# Designing a minibinder against NosL

A methionine in a cysteine-bearing loop is the landmark of this site on NosL, a nitrous oxide reductase accessory protein from Nitrospirota. The binder is a helical protein of 80 residues. All structures and binding effects described here are computed, and none has been measured.

Target sequence: MLVLLVFFSSGVASYAAEALKPNTKDKCSVCGMIVHPSPQWVAQIIFKDGSYAMFDGPKDMLKYYHNMPKYNKDKTQADISDIYVTDYYTAKPVKAQDITFVTGSDVMGPMGKEYVPVSDDKVKTFMVDHKGGKSVKFADIKAEDLSGEMPAQHKGH

Starting binder: DKELEKLMKVFKKDPGFLINVKRVAEGDYSEEMLEFFMEAFKDFGLLPPEVKNAKQFKKYLKKLFKKYEKEFEEFIKKHQ

The predicted pose of the binder on its target:
């Protein structure tokens, strides 16, 4: 006697949420800048409950990800459904785990130095075009890497 | 107008720069935004030499946005 598993799976959707388009009021959850005017830099964390955090670049997304109690006391990494960044060359959203980040290049985001998302097959071209850099994968970026990324506060004016 | 030309060169490359620095001029900013924009103005050669601190910078931005109100509003409308 075969028991057919009955689907109550109208709630069993793919856990991969599609990338969101920032609305005109969305602010970076780290620095507070309005994000929609720089769509080529948008990063986002989408939570399992459908809420989200927007960022004006991958660096602030990474700061948030690696220190969530500072920025969102109600969420942990276990609550994350998807993380999207914007591919430098295509300007289209891509999952953070599916792309390479280049740090140390001459490319500046809205808040300065960045972890620039570059598709794997374009990393060599990017480094030639943008004065070098170091490539890293999302999983290899640690909190220690982020604490030294901000320039020293400017003095002497 | 040389000042406007220098400003628009920056804004054309990054429309978000203008949109967000306008928020600083209006008093809607984080401390990180304020520090960033002051340093960015210095680095781009946009910061007048008499502007030495954050209070003077905010005052300068208010004057700047009044002076070029028309040009900046026109640009923002195109990029919203």
């Amino acid at each position: 006697m075969l028991v057919l598993l009955v689907f109550f799976s109208s709630g069993v959707a793919s856990y991969a949420a599609e990338a969101l388009k920032p609305n005109t009021k969305d602010k970076c959850s780290v620095c507070g800048m309005i994000v929609h005017p720089s769509p080529q830099w948008v990063a986002q964390i989408i939570f399992k409950d459908g809420s989200y955090a927007m960022f004006d670049g991958p660096k602030d997304m990474l700061k948030y990800y690696h220190n969530m109690p500072k920025y969102n006391k109600d969420k942990t990494q276990a609550d994350i459904s998807d993380i999207y960044v914007t591919d430098y060359y295509t300007a289209k959203p891509v999952k953070a785990q599916d792309i390479t980040f280049v740090t140390g290049s001459d490319v500046m985001g809205p808040m300065g130095k960045e972890y620039v998302p570059v598709s794997d097959d374009k990393v060599k071209t990017f480094m030639v075009d943008h004065k070098g850099g170091k490539s890293v994968k999302f999983a290899d970026i640690k909190a220690e890497d982020l604490s030294g990324e901000m320039p020293a506060q400017h003095k002497g004016h | 107008d040389k000042e406007l030309e220098k400003l628009m060169k920056v804004f054309k490359k990054d429309p978000g720069f203008l949109i967000n620095v306008k928020r600083v001029a209006e008093g809607d900013y984080s401390e990180e935004m304020l520090e960033f924009f002051m340093e960015a103005f210095k680095d781009f050669g946009l910061l007048p030499p008499e502007v030495k601190n954050a209070k003077q910078f905010k005052k300068y931005l208010k004057k700047l946005f009044k002076k070029y109100e028309k040009e900046f509003e026109e640009f923002i409308k195109k990029h919203q």

That landmark, target Met33, initially touches binder Asn20, Met33 and Phe37. Nearby, binder Asp28 forms a salt bridge with target Lys27, and binder Phe36 rests on target Met111. Each mutant alters the working design, the best binder so far, and is compared with it.

Mutant 1. Glu32Asn, Phe37Tyr and Glu39Gln together are predicted to bind worse and are dropped. In the starting binder, Phe37 lies against target Met33, Glu32 grazes target Val30, and Glu39 has no stable partner. A hydroxyl may be unwelcome beside the methionine, but the mutant has no reliable pose, so the cause stays open.

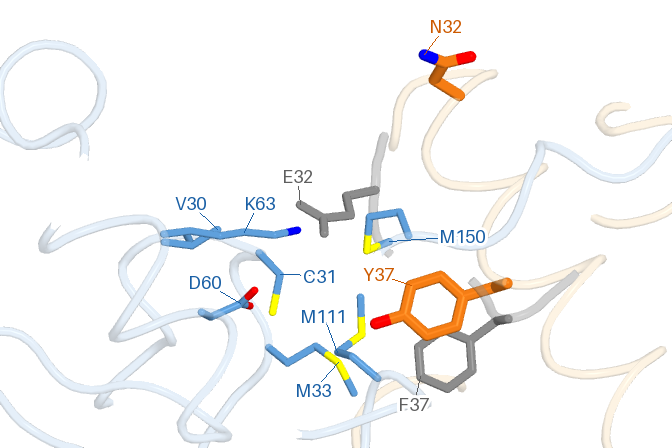
Glu32Asn and Phe37Tyr are overlaid on the earlier pose near target Val30 and Met33, with old side chains gray, new ones orange and target residues blue. These views use one predicted model apiece and draw its polar contacts as dashes; a bond that most other predictions lack is treated as absent in the text.

Mutant 2. Arg23Gln is predicted to be damaging. The binder's arginine sits near the like charge of target Lys27, but also hydrogen-bonds to the target's Gly32 backbone and leans on its Ile34. The mutant cannot be placed with confidence, suggesting that those contacts matter in this setting. Arg23 stays.

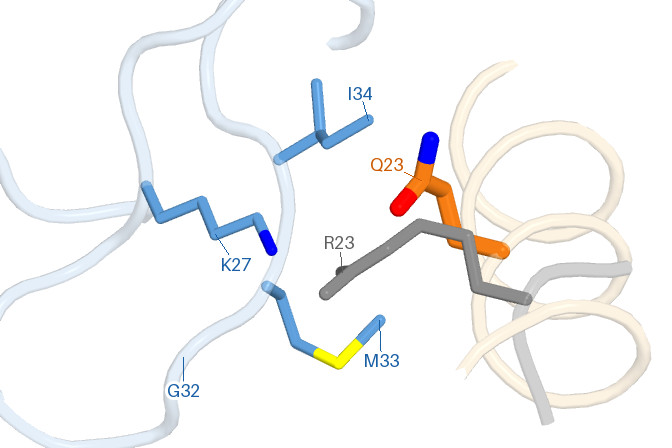
Arg23Gln is shown with target Lys27, Gly32 and Ile34.

Mutant 3. With Asp14Asn, the design is predicted to bind better. This binder loop residue gives up a hydrogen bond to target Ser38 and settles against target Pro110. A neutral amide probably costs less than a charge to hold against a nonpolar ring. Asn14 joins the working design.

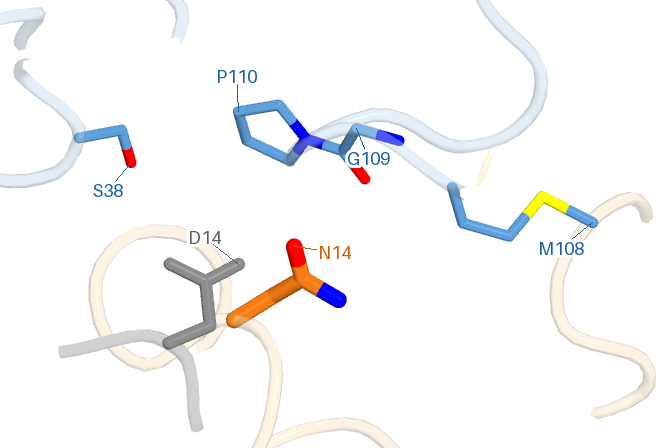
Asp14Asn is shown with target Ser38 and Pro110.

Mutant 4. Asn14Phe, Asn20Tyr and Glu39Met give a design predicted to bind far worse, and none is kept. Binder Asn20 had touched target Met33 and Ile34, bonding to the latter's backbone, while binder Asn14 lay on target Pro110. Two aromatic rings may crowd these spots, though no dependable pose emerges to show it.

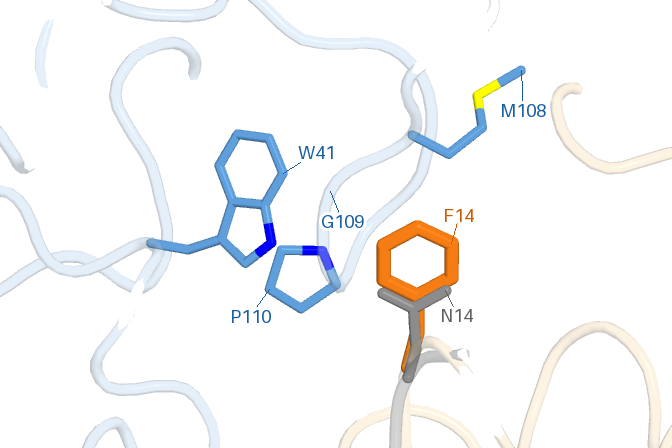
Asn14Phe is overlaid on the earlier pose beside target Met108 and Pro110.

Mutant 5. The pair Asn14Gly and Phe37Leu is predicted to be damaging and is discarded. Binder Gly14 loses the contact with target Pro110, whereas Leu37 still reaches target Met33 and Met111. Packing against target Gly32, Ile34 and Gly112 also disappears elsewhere. A more flexible loop or a smaller hydrophobic side chain could each loosen the fit.

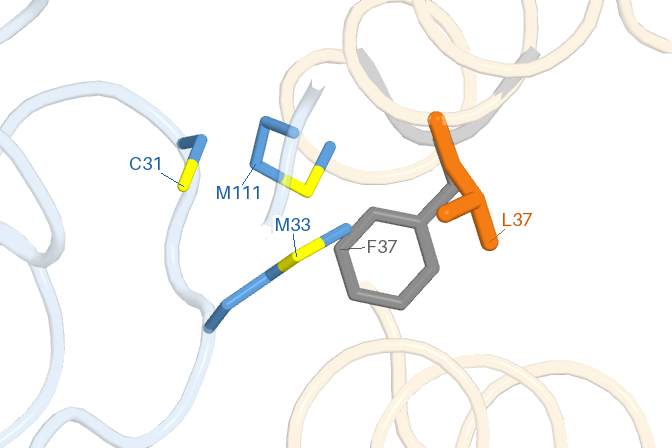
Phe37Leu is shown with target Met33 and Met111.

Mutant 6. Gly16Gln with Phe36Glu is predicted to bind far better, and both are adopted. In binder helix 2, Gln16 packs against target Pro110, where glycine only brushed target Met33, Pro37 and Ser38. In helix 3, position 36 trades packing on target Val30 and Cys31 for a salt bridge with target Lys63, despite the nearby target Asp60. The binder shifts, bringing its Val10, Lys13 and Asn14 onto target Met108. Added packing and charge pairing may both contribute.

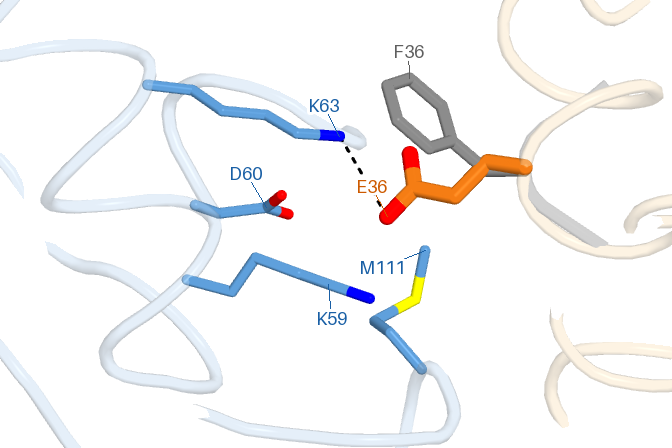
Phe36Glu is shown near target Asp60 and Lys63, with the old binder overlaid on the new pose.

Mutant 7. Combining Glu35Asp, Asp43Ser and Phe44Met is predicted to be strongly damaging, so the working design stands. Binder Ser43 scarcely reaches target Lys113, and Met44 retains only Met108 of the target's Met108, Gly112 and Lys113 patch. Binder Asp35 escapes a like charge at target Glu149, but that relief apparently cannot offset the losses.

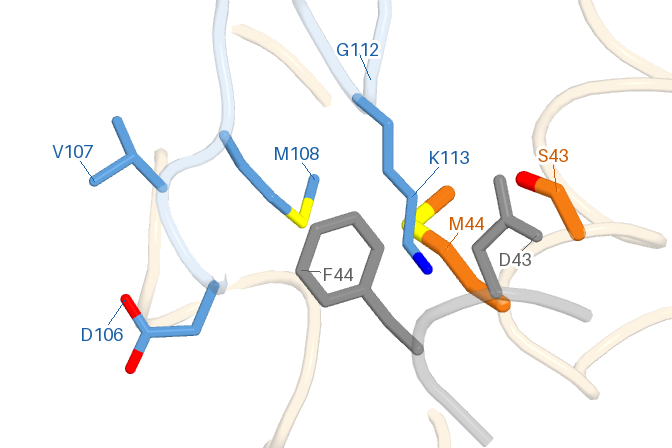
Phe44Met and Asp43Ser are shown with target Met108, Gly112 and Lys113.

Mutant 8. The Val10Tyr mutant is predicted to bind worse. This residue in binder helix 1 exchanges packing on target Met108 for a hydrogen bond to the target's Pro110 backbone. The pose moves, and binder Lys13 and Asn14 also leave that methionine. New contacts with target Met111 and Lys113 seem insufficient compensation, and Val10 remains.

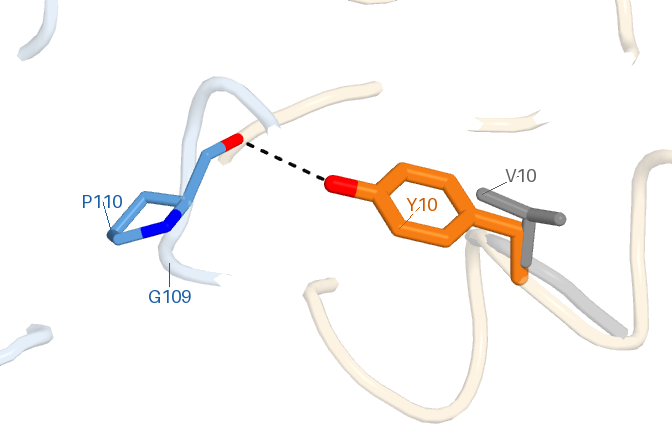
Val10Tyr is shown near target Gly109 and Pro110, with the old binder overlaid on the new pose.

Mutant 9. Arg23Gln and Ser30Ile together are predicted to be advantageous and enter the working design. Binder Gln23 stays on target Met33, shedding both the backbone bond to target Gly32 and the like charge near target Lys27. Binder Ile30 covers target Cys31, where serine made no lasting contact, and binder Glu32 now engages target Val30 and Lys63. Arg23Gln alone fared worse in mutant 2, so its value probably depends on Ile30 or on the mutations adopted since.

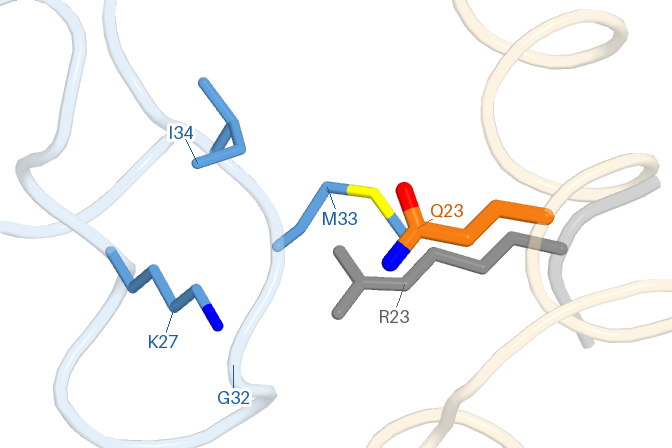
Arg23Gln is shown with target Lys27, Gly32 and Met33.

Mutant 10. With Val24Ile, Phe41Tyr and Phe44Leu, the design is predicted to bind worse, and the set is dropped. Binder positions 24 and 41 have no steady target partner before or after. Leu44 holds target Met108 but loses target Gly112 and Lys113. As the pose shifts, binder Val10, Lys13 and Asn14 give up contacts with that methionine, while binder Ile19 gains target Ile34 and Pro37. These exchanges do not single out a cause.

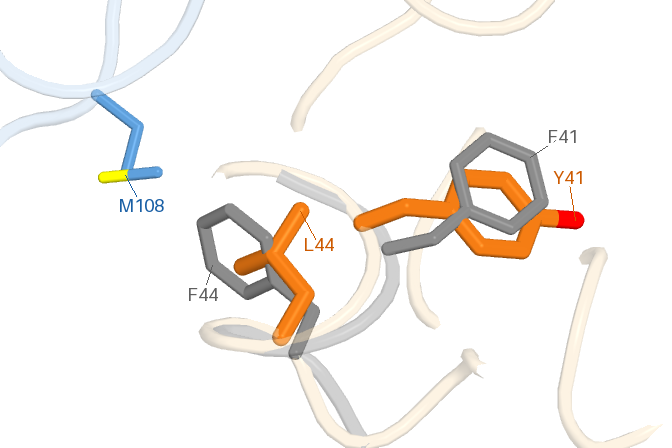
Phe44Leu and Phe41Tyr are shown with target Met108, with the old binder overlaid on the new pose.

Mutant 11. Phe17Thr, Gln23Ile and Glu36Asp are predicted to be severely damaging as a group and are discarded. Binder Thr17 bonds to the target's Pro110 backbone but loses the ring's contacts with target Met108, Met111 and Gly112. Binder Asp36 keeps the salt bridge to target Lys63 yet no longer reaches target Met111, while Ile23 stays on target Met33. Lost nonpolar packing is a plausible explanation.

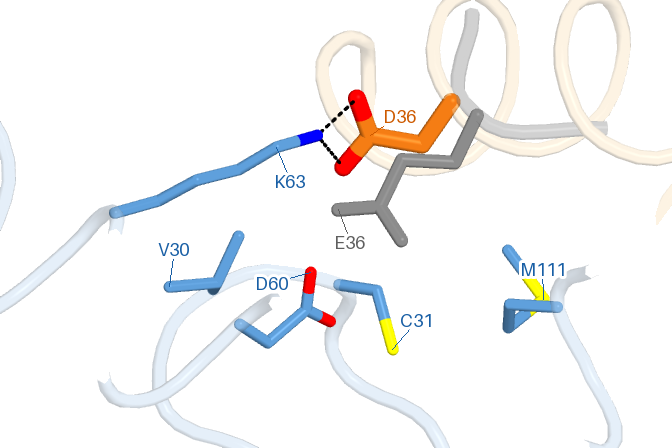
Glu36Asp is shown with target Asp60, Lys63 and Met111.

Mutant 12. Val24Ile, Phe44Leu and Gln56Glu yield a binder predicted to bind better, which becomes the working design. Its Leu44 again keeps only target Met108, and positions 24 and 56 make no steady target contact. Its Val10, Lys13 and Asn14 lose contacts with that methionine, but Gln16 gains packing on target Met33 and hydrogen bonds to target Ser38 and the Ile34 backbone. Two mutations are shared with mutant 10, so the reversal comes from adding Gln56Glu, omitting Phe41Tyr, or both, presumably by an indirect route.

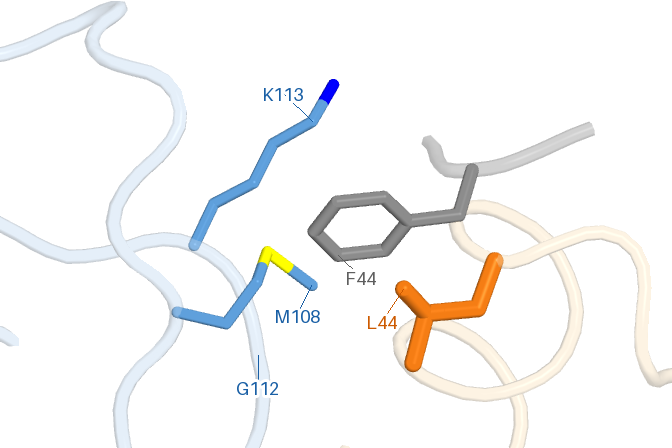
Phe44Leu is shown with target Met108, Gly112 and Lys113.

Mutant 13. The trio Asp28Lys, Glu32Gln and Phe37Trp is predicted to bind much worse and is not kept. The binder loses two salt bridges, from Asp28 to target Lys27 and from Glu32 to target Lys63. Its Gln32 moves to target Lys70 and Tyr71, and Trp37 adds contacts with target Cys31 and Met33. In the shifted pose, binder Gln16 loses its hold on target Ser38 and Pro110. Removing acids that face lysines is probably costly, although tryptophan's bulk may contribute.

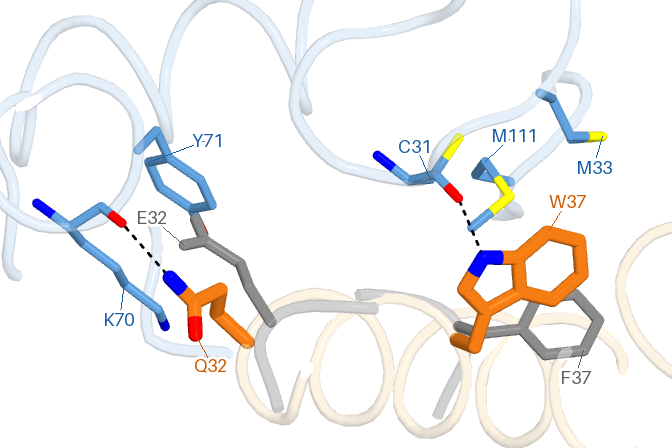
Glu32Gln and Phe37Trp are shown near target Met33, Lys70 and Tyr71, with the old binder overlaid on the new pose.

Mutant 14. Gln16Asn plus Glu36Ala is predicted to be heavily damaging, and both are dropped. Binder Asn16 keeps only the hydrogen bond to target Ser38. Ala36 cannot pair with target Lys63 and hardly meets target Met111. The binder moves, and its Gln23 loses bonds to the target's Gly32 and Ile34 backbone. Both original side chains seem useful for their reach, though their effects cannot be separated here.

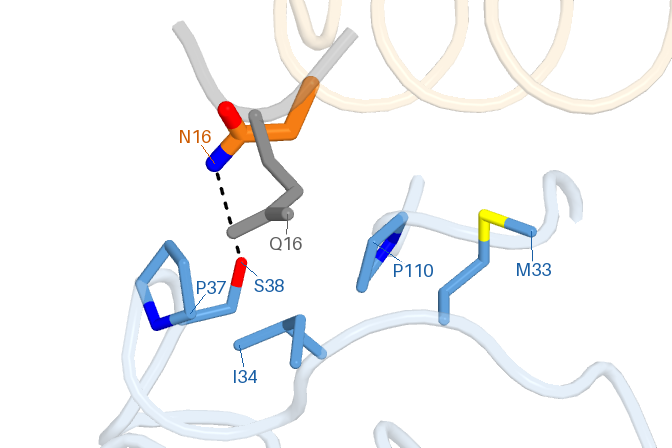
Gln16Asn is shown with target Met33, Ile34, Ser38 and Pro110.

Mutant 15. Glu36Phe, restoring the starting residue, is predicted to bind far worse and leaves no trustworthy pose. This single mutation shows that the working design relies on its Glu36, which stays. The salt bridge to target Lys63 and packing on target Met111 apparently outweigh the nearby like charges of target Asp56 and Asp60.

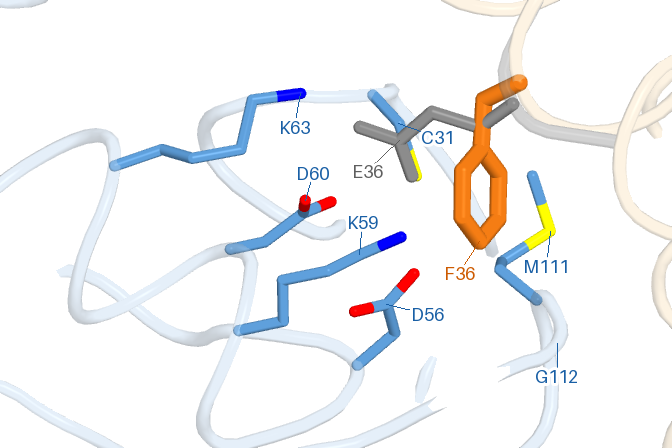
Glu36Phe is overlaid on the earlier pose near target Asp60, Lys63 and Met111.

Mutant 16. Glu32Asp is predicted to be damaging and is set aside. Binder Glu32 lies across target Val30 and Cys31, pairs with target Lys63 and hydrogen-bonds to target Tyr71. Aspartate, one methylene shorter, loses both polar links and only skims the surface. The charge is unchanged, so length appears to matter.

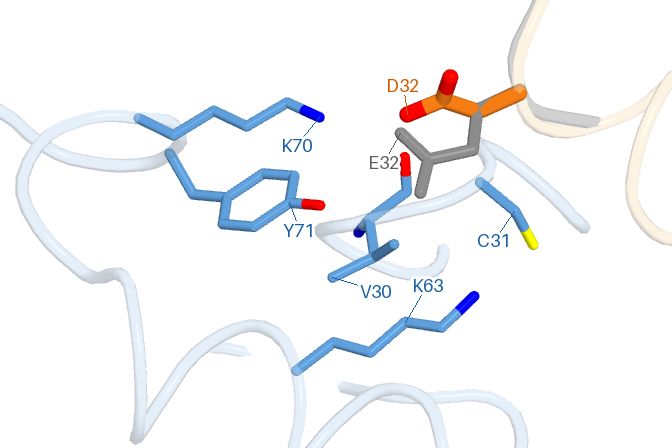
Glu32Asp is shown with target Val30, Cys31, Lys63 and Tyr71.

Mutant 17. With Glu32Arg, the design is predicted to bind far worse, so Glu32 remains. Binder Arg32 bonds to the target's Val30 backbone and rests on its Tyr71, but cannot form a salt bridge with target Lys63. The pose changes, and binder Gln16 loses both hydrogen bonds. Length without negative charge seems inadequate too.

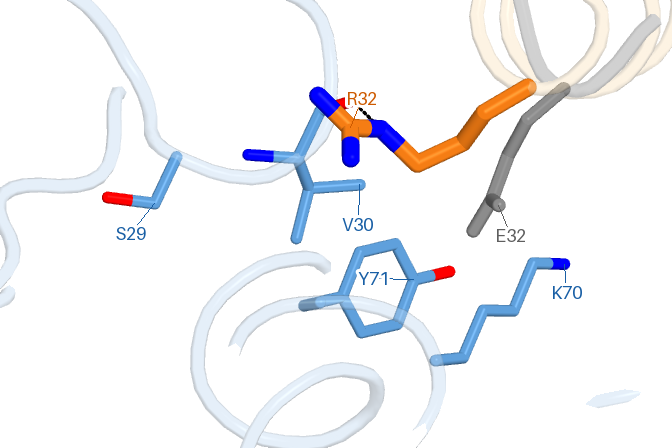
Glu32Arg is shown near target Val30 and Tyr71, with the old binder overlaid on the new pose.

The best design overall is mutant 12, which has a confidently modelled interface and is predicted to bind far better than the start. It carries Asp14Asn, Gly16Gln, Arg23Gln, Val24Ile, Ser30Ile, Phe36Glu, Phe44Leu and Gln56Glu.

Final binder: DKELEKLMKVFKKNPQFLINVKQIAEGDYIEEMLEEFMEAFKDLGLLPPEVKNAKEFKKYLKKLFKKYEKEFEEFIKKHQ

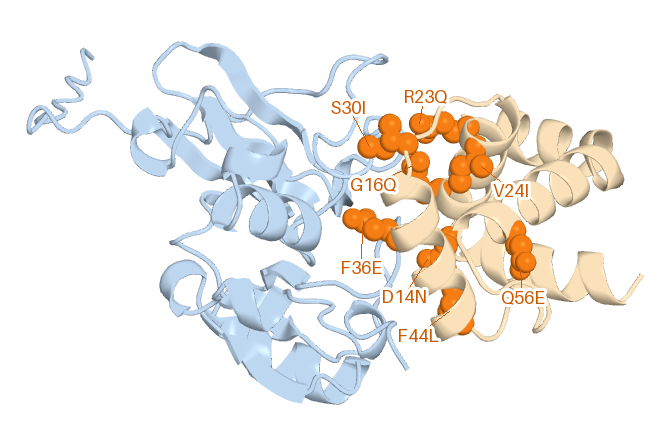
The final complex shows the target in pale blue and the binder in pale orange, with side chains that differ from the start as orange spheres.

The predictions most clearly favor glutamates at binder positions 32 and 36. Both pair with target Lys63, with the first also reaching target Val30, Cys31 and Tyr71 and the second target Met111. Binder Asp28 and Asp43 meet target Lys27 and Lys113, though neither is tested alone.

Along the target's loops, the models favor amides that both pack and hydrogen-bond: binder Gln16 spans target Met33, Ile34, Ser38 and Pro110, supported by binder Asn20 and Gln23. Nonpolar side chains complete the modelled fit, with binder Phe17 on target Pro110, Ile19 on Pro37, Ile30 and Met33 on Cys31, Phe37 on Met111, and Leu44 on Met108.

On the binder, the predictions argue against shortening or reversing the charge of Glu32, putting phenylalanine at 36, or putting tyrosine at 10. More tentatively, since the evidence comes from combined mutations, they also discourage shortening Gln16 or Phe17 and replacing Asp28 or Phe37.